# Fitting a nanobody to Ubiquitin-related modifier 1

The surface this nanobody covers on Ubiquitin-related modifier 1 from Vairimorpha is a stretch of β-strands bearing leucine, isoleucine and threonine side chains, bordered by an acidic loop and helix.

Target sequence: MIVKFSGSSDTTLNNKSYTMHNLKSVRDVFIQIHKDITVEFTNADGSIKDGVLCLLDDSDWELTNCYESDIKNVHTITLINTIHGG

Starting nanobody: DVQLQESGGGLVQAGGSLRLSCAASGSTSNIILMGWWRQAPGKEREFVARIYRGGGTALADSVKGRFTISIDSAENTLALQMNRLKPEDTAVYYCFAFSEDAYWGQGTQVTVSS

Modelled complex:
Amino acid sequence: MIVKFSGSSDTTLNNKSYTMHNLKSVRDVFIQIHKDITVEFTNADGSIKDGVLCLLDDSDWELTNCYESDIKNVHTITLINTIHGG
Amino acid sequence: DVQLQESGGGLVQAGGSLRLSCAASGSTSNIILMGWWRQAPGKEREFVARIYRGGGTALADSVKGRFTISIDSAENTLALQMNRLKPEDTAVYYCFAFSEDAYWGQGTQVTVSS
């Protein structure tokens, strides 16, 4: 599974792909992002920060019920910060 | 690369209406969502409305029933119809598009007087 970021105030995050393995849920992915990559998009408990959009392959995660989304066949998760940036 | 240009902002009395437009140009074929965010002085930018390539829409609770988002694919133009405007709707309104990256317009000022 690949994680991507857009709209970050840290421009080193934009256009980079981060590989993650053996994660079972969206919440676990968001915990791992906060722990290992950046605190900008998710909280330590794996909740998404206000103003962040989440795409599962190119679809809004809301279409599959947000945190309840099945990510078994998801190849890319994209987090987009819409509060910070230009 | 996507360029966004807003128009239609201005001064209006409470209860009035405005229609914002956003023209998209450049590499527009891969846009998967467009939308409107707004920022009042001293506040963080906040979501107003978004529309997805498949036609699905979402609006902020504070504007549901008053604002309508639409897109004219023939003209590559995003629109926000704003009815029953209130002073708390006063903000700079930004057009937003996402394809492979996030793109923002320069913003258009909307001022609602009491």

All structures and binding effects here are inferred by computation, not observed. Numbering runs sequentially along each chain, without an antibody scheme.

At the outset, the binder's W37, F96, F98 and W104 lie against the strands and the adjoining T82, while its R50 and Y52 face the acidic edge. Each variant is compared with the parent, the best design so far, and every substitution is in the binder.

## 1. L33P

L33, in CDR1, only grazes the target's L53 and L55. Under L33P, predicted affinity falls sharply. No reliable pose emerges, perhaps because proline removes a backbone NH and constrains the chain beside the target's leucines.

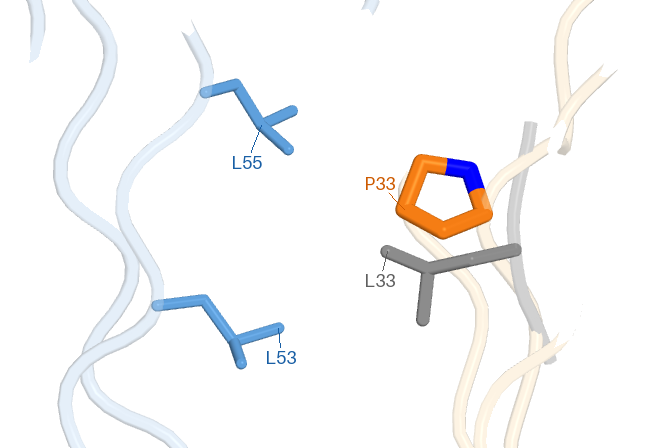
L33P beside L53 and L55, with the old side chain gray, the new one orange and target residues blue. Throughout, dashed lines are the polar contacts of just the one model drawn; the discussion ignores those that don't recur across predictions.

## 2. D101E

D101, in CDR3, hydrogen-bonds to the target's S6. In the model, lengthening it to glutamate appears neutral, and the parent stays. E101 trades the bond for packing against the target's N15, and the binder's R50 picks up target L53. That hydrogen bond seems replaceable.

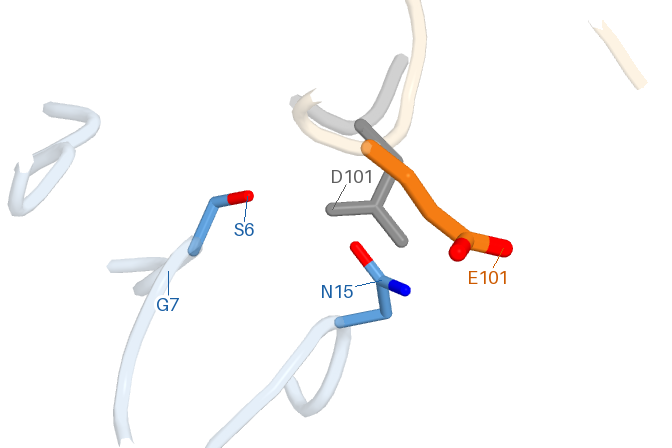
D101E with target residues S6, G7 and N15.

## 3. L33E

Glutamate now replaces the leucine that brushes the target's L53 and L55. Computed affinity is greatly diminished relative to the parent. The complex has no convincing arrangement, probably because burying a carboxylate against leucines costs hydration and returns nothing.

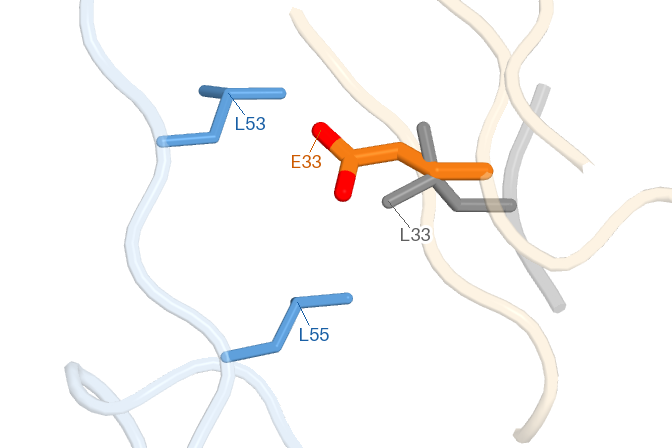
L33E with target residues L53 and L55.

## 4. A102T

A102, in CDR3, hydrogen-bonds to the target's S6 through its backbone. With threonine here, predicted affinity moves downward, and the pose becomes uncertain. Threonine could make the same backbone bond, so I suspect its branched side chain is hard to accommodate.

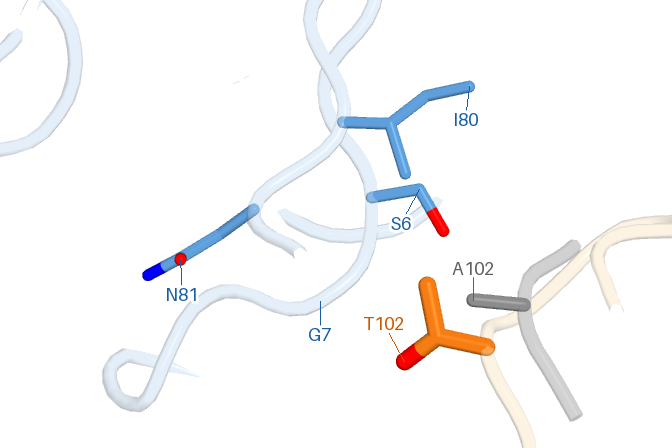
A102T with target residues S6, G7, I80 and N81.

## 5. L33F

Phenylalanine takes the place of L33, with its light touch on the target's L53 and L55. The substitution appears to boost predicted binding, and this variant becomes the parent. F33 packs against both leucines and reaches the target's I80, while the binder's R50 gains contact with L53. The larger nonpolar ring plausibly fills space that leucine leaves open.

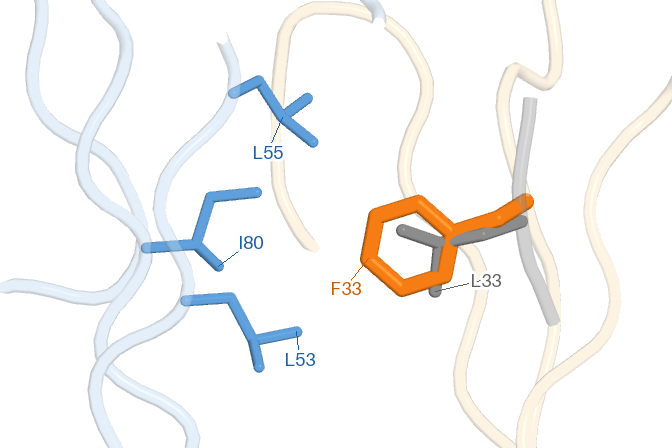
L33F with target residues L53, L55 and I80.

## 6. F33N

Asparagine replaces the ring now resting on the target's L53, L55 and I80. Modelled affinity ends up far below the parent's, with no dependable pose. A small polar amide presumably cannot cover this hydrophobic patch, echoing the result with glutamate.

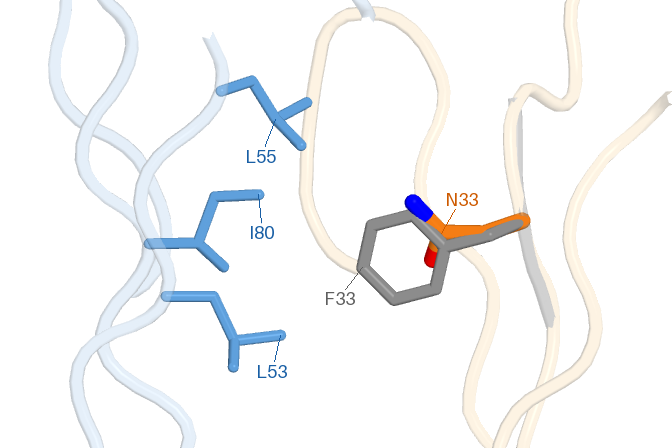
F33N laid onto the parent's pose, with target residues L53, L55 and I80.

## 7. I32Y

I32, in CDR1, packs against the target's loop residue D58. Under I32Y, computed affinity drops steeply. The model cannot settle on a complex; tyrosine may be too long for a site that suits compact isoleucine.

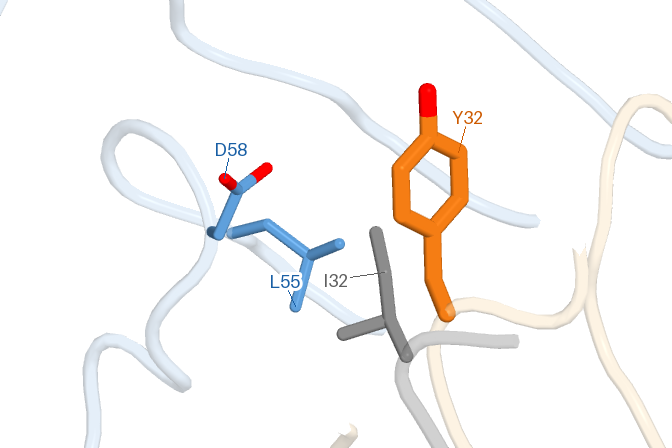
I32Y with target residues L55 and D58.

## 8. F96S

In this parent, F96 of CDR3 makes only glancing contact with the target's I80 and T82. Serine appears to compromise predicted binding severely, leaving no trustworthy pose. Such slight contacts do not explain the loss, so the ring may also support neighbouring binder side chains.

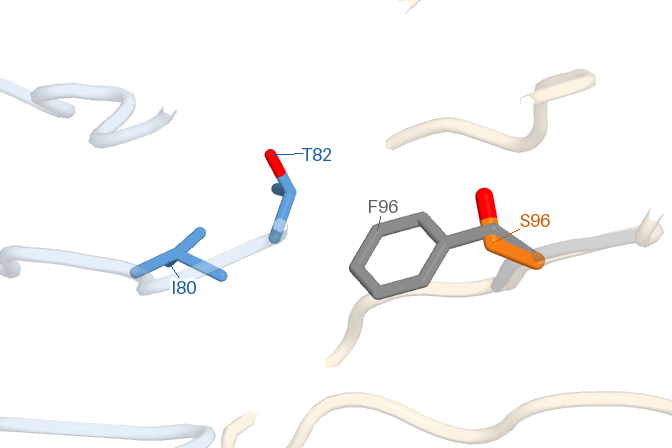
F96S laid onto the parent's pose, with target residues I80 and T82.

## 9. Y52L

Y52, in CDR2, lies against the target's L55 and D60 and hydrogen-bonds to D60. With leucine, expected affinity is much reduced, and the binder cannot be placed reliably. Tyrosine likely suits this boundary by offering a ring to the leucine and a hydroxyl to the acid; the substitution removes both.

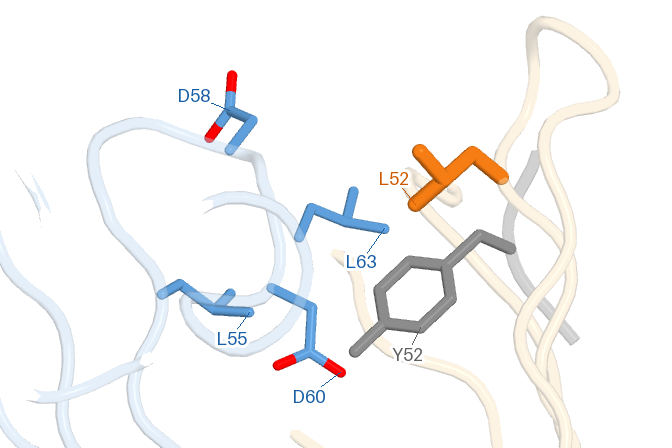
Y52L with target residues L55, D58, D60 and L63.

## 10. A102L

Leucine replaces the alanine whose backbone bonds to the target's S6. Predicted affinity moves far downward, and no clear pose results. Since both polar threonine and nonpolar leucine fare worse than alanine, limited room is the simplest reading.

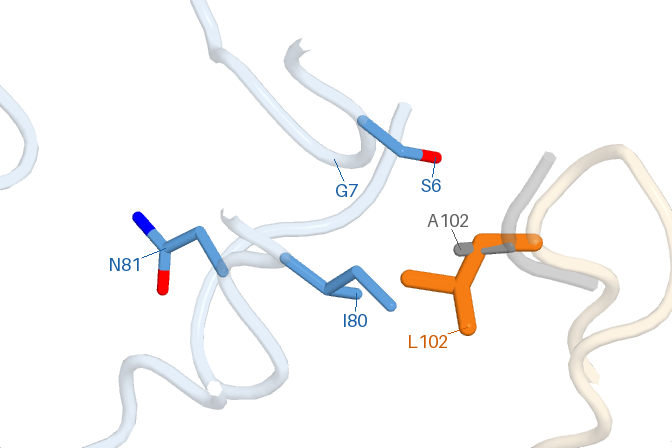
A102L with target residues S6, G7, I80 and N81.

## 11. F96W

F96, skimming the target's I80 and T82, is enlarged to tryptophan. The calculation points to badly compromised binding, without a credible pose. Aromatic character alone seems insufficient, and the indole may overfill a space that fits phenylalanine.

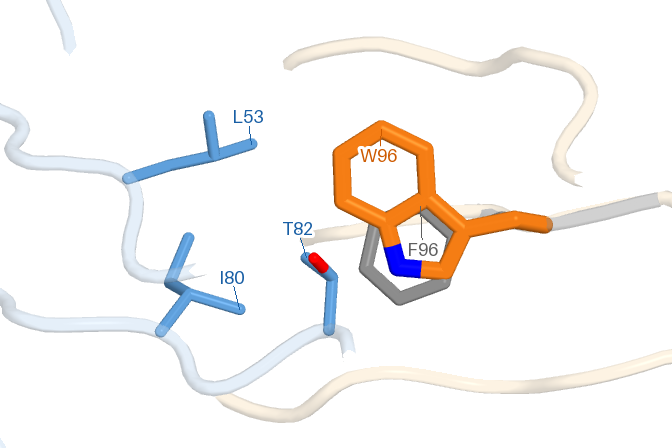
F96W laid onto the parent's pose, with target residues L53, I80 and T82.

## 12. F98D

F98, in CDR3, spans the target's S6, L55, T78 and I80. With aspartate, computed affinity is far lower than the parent's. The pose is unresolved, probably because a broad ring gives way to a short, charged group over largely nonpolar strands.

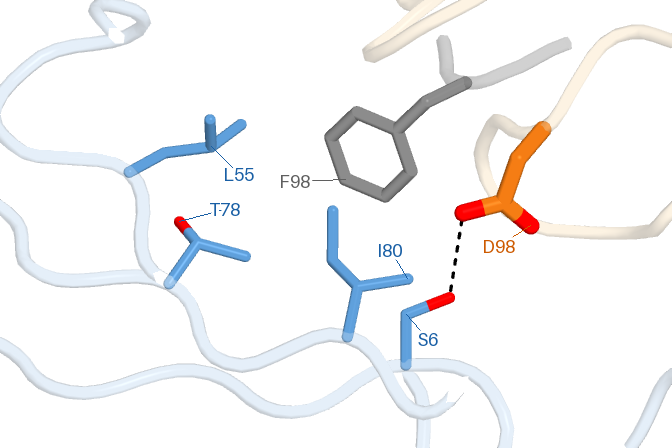
F98D with target residues S6, L55, T78 and I80.

## 13. F96T

Threonine is next in place of F96, at the fringe of the target's I80 and T82. Under this substitution, predicted affinity plunges, and no stable placement is found. Threonine generally favors strands, but apparently cannot stand in for the ring's volume and shape.

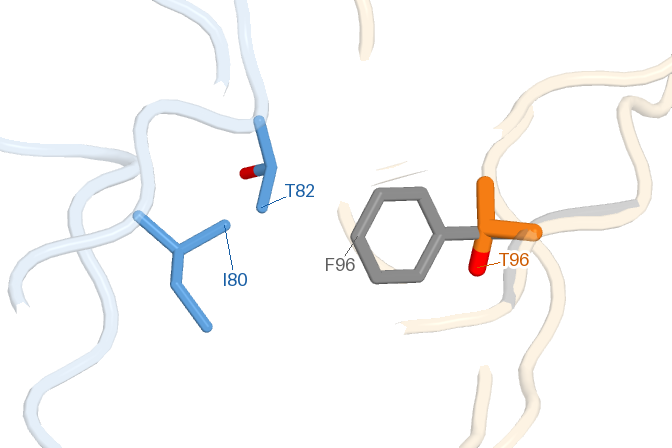
F96T laid onto the parent's pose, with target residues I80 and T82.

## 14. G56Y

G56, in CDR2, has no consistent contact with the target. Tyrosine appears to boost modelled binding greatly, and this variant becomes the parent, retaining F33. Y56 packs against the target's D60 and the helical L63, and hydrogen-bonds to E62. The gain likely comes from extending the interface with a side chain suited to both nonpolar and acidic neighbours.

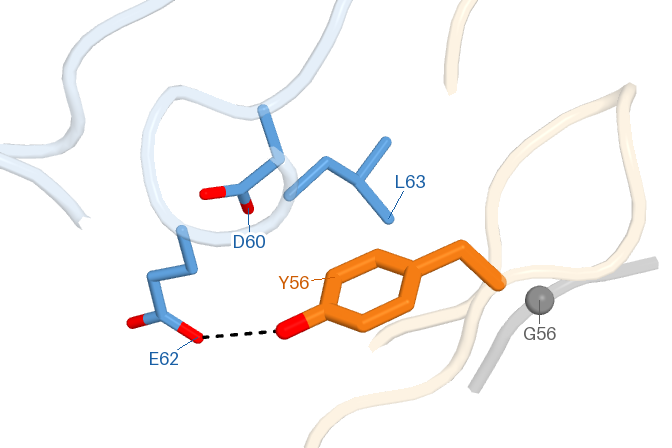
G56Y with target residues D60, E62 and L63.

## 15. A58P

A58, also in CDR2, just brushes the target's E62. With proline, predicted affinity improves over the parent, and the substitution is carried forward. P58 itself still hardly touches E62, but the binder's Y56 now packs against that glutamate and its I32 against target L55. The benefit looks indirect, perhaps from a stiffer backbone seating the loops better.

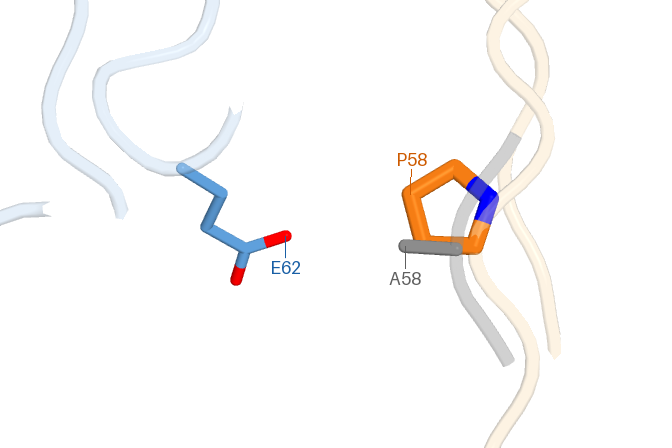
A58P with target residue E62.

## 16. F96Q

F96, which now grazes only the target's I80, becomes glutamine. Computed affinity moves sharply downward. Q96 makes no lasting target contact, and elsewhere the binder's I32 and F33 lose target L55 while its W37 loses L53. Together with the other substitutions here, this suggests that phenylalanine props up the surrounding hydrophobic face.

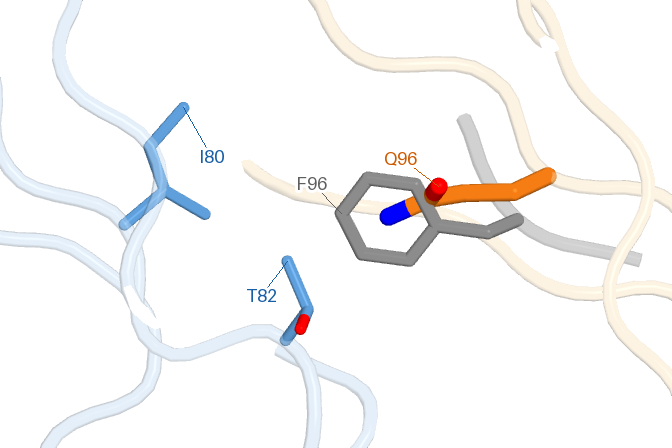
F96Q with target residues I80 and T82.

## 17. R50F

R50, in CDR2, forms salt bridges with the target's D60 and E62 and leans on L53. Phenylalanine appears to weaken predicted binding drastically, and no well-defined complex remains. A ring might cover the leucine, but it would leave both carboxylates without their positive partner.

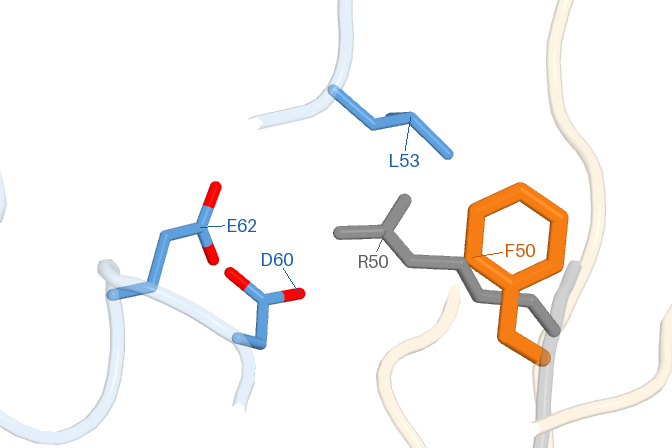
R50F with target residues L53, D60 and E62.

## 18. F98Y

Tyrosine adds a hydroxyl to F98, which rests on the target's S6, L55, T78 and I80. Predicted affinity is roughly retained, and the parent stays. Y98 keeps L55 and I80 but not S6 or T78. The binder's D101 and A102 also lose their hydrogen bonds to S6, and its I32 loses L55. Set beside the aspartate result, this suggests that a ring over L55 and I80 matters most.

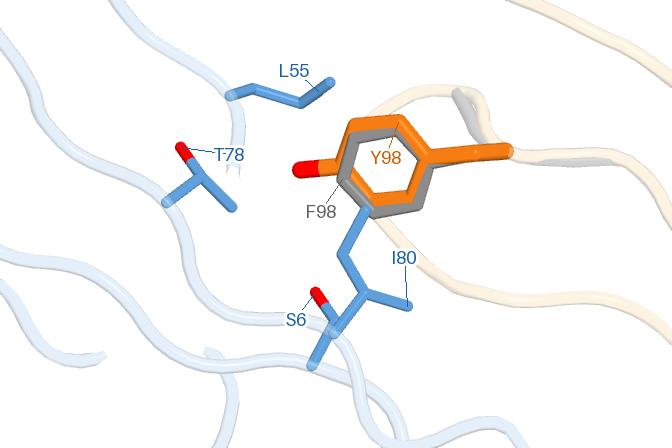
F98Y with target residues S6, L55, T78 and I80.

## The resulting design and what the target favors

The best design is variant 15, combining L33F, G56Y and A58P. It is predicted to bind far better than the starting nanobody, with a confidently modelled interface.

Final sequence: DVQLQESGGGLVQAGGSLRLSCAASGSTSNIIFMGWWRQAPGKEREFVARIYRGGYTPLADSVKGRFTISIDSAENTLALQMNRLKPEDTAVYYCFAFSEDAYWGQGTQVTVSS

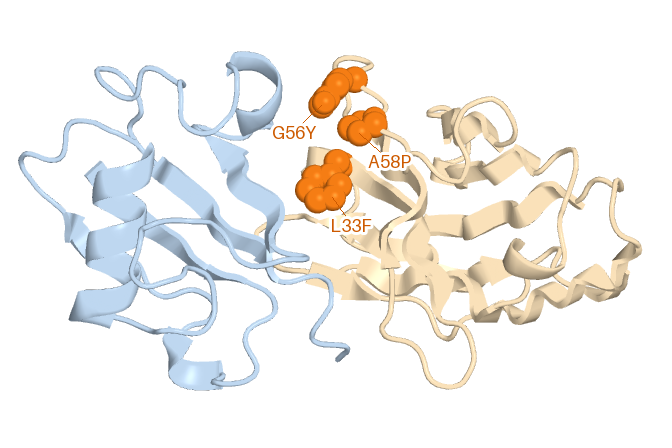
The whole final complex, with the target pale blue, the binder pale orange and the side chains that differ from the start as orange spheres.

The predictions favor aromatic cover for the target's L53, L55 and I80: phenylalanine at binder position 33, and phenylalanine or tyrosine at 98. F96 is preferred over every replacement tried, despite little direct contact. The framework's W37, E44 and W104 complete the interface around the target's T82 and I83, though they go untested.

For the target's acidic D60 and E62, the models favor arginine at binder position 50 and hydrogen-bonding tyrosines at 52 and 56, with proline nearby at 58. The hydrogen bonds to target S6 seem less important, and binder position 101 accepts either acid.

The predictions argue against proline at 33, small polar or charged side chains over the hydrophobic patch, purely nonpolar replacements for R50 or Y52, and added bulk at 32, 96 or 102.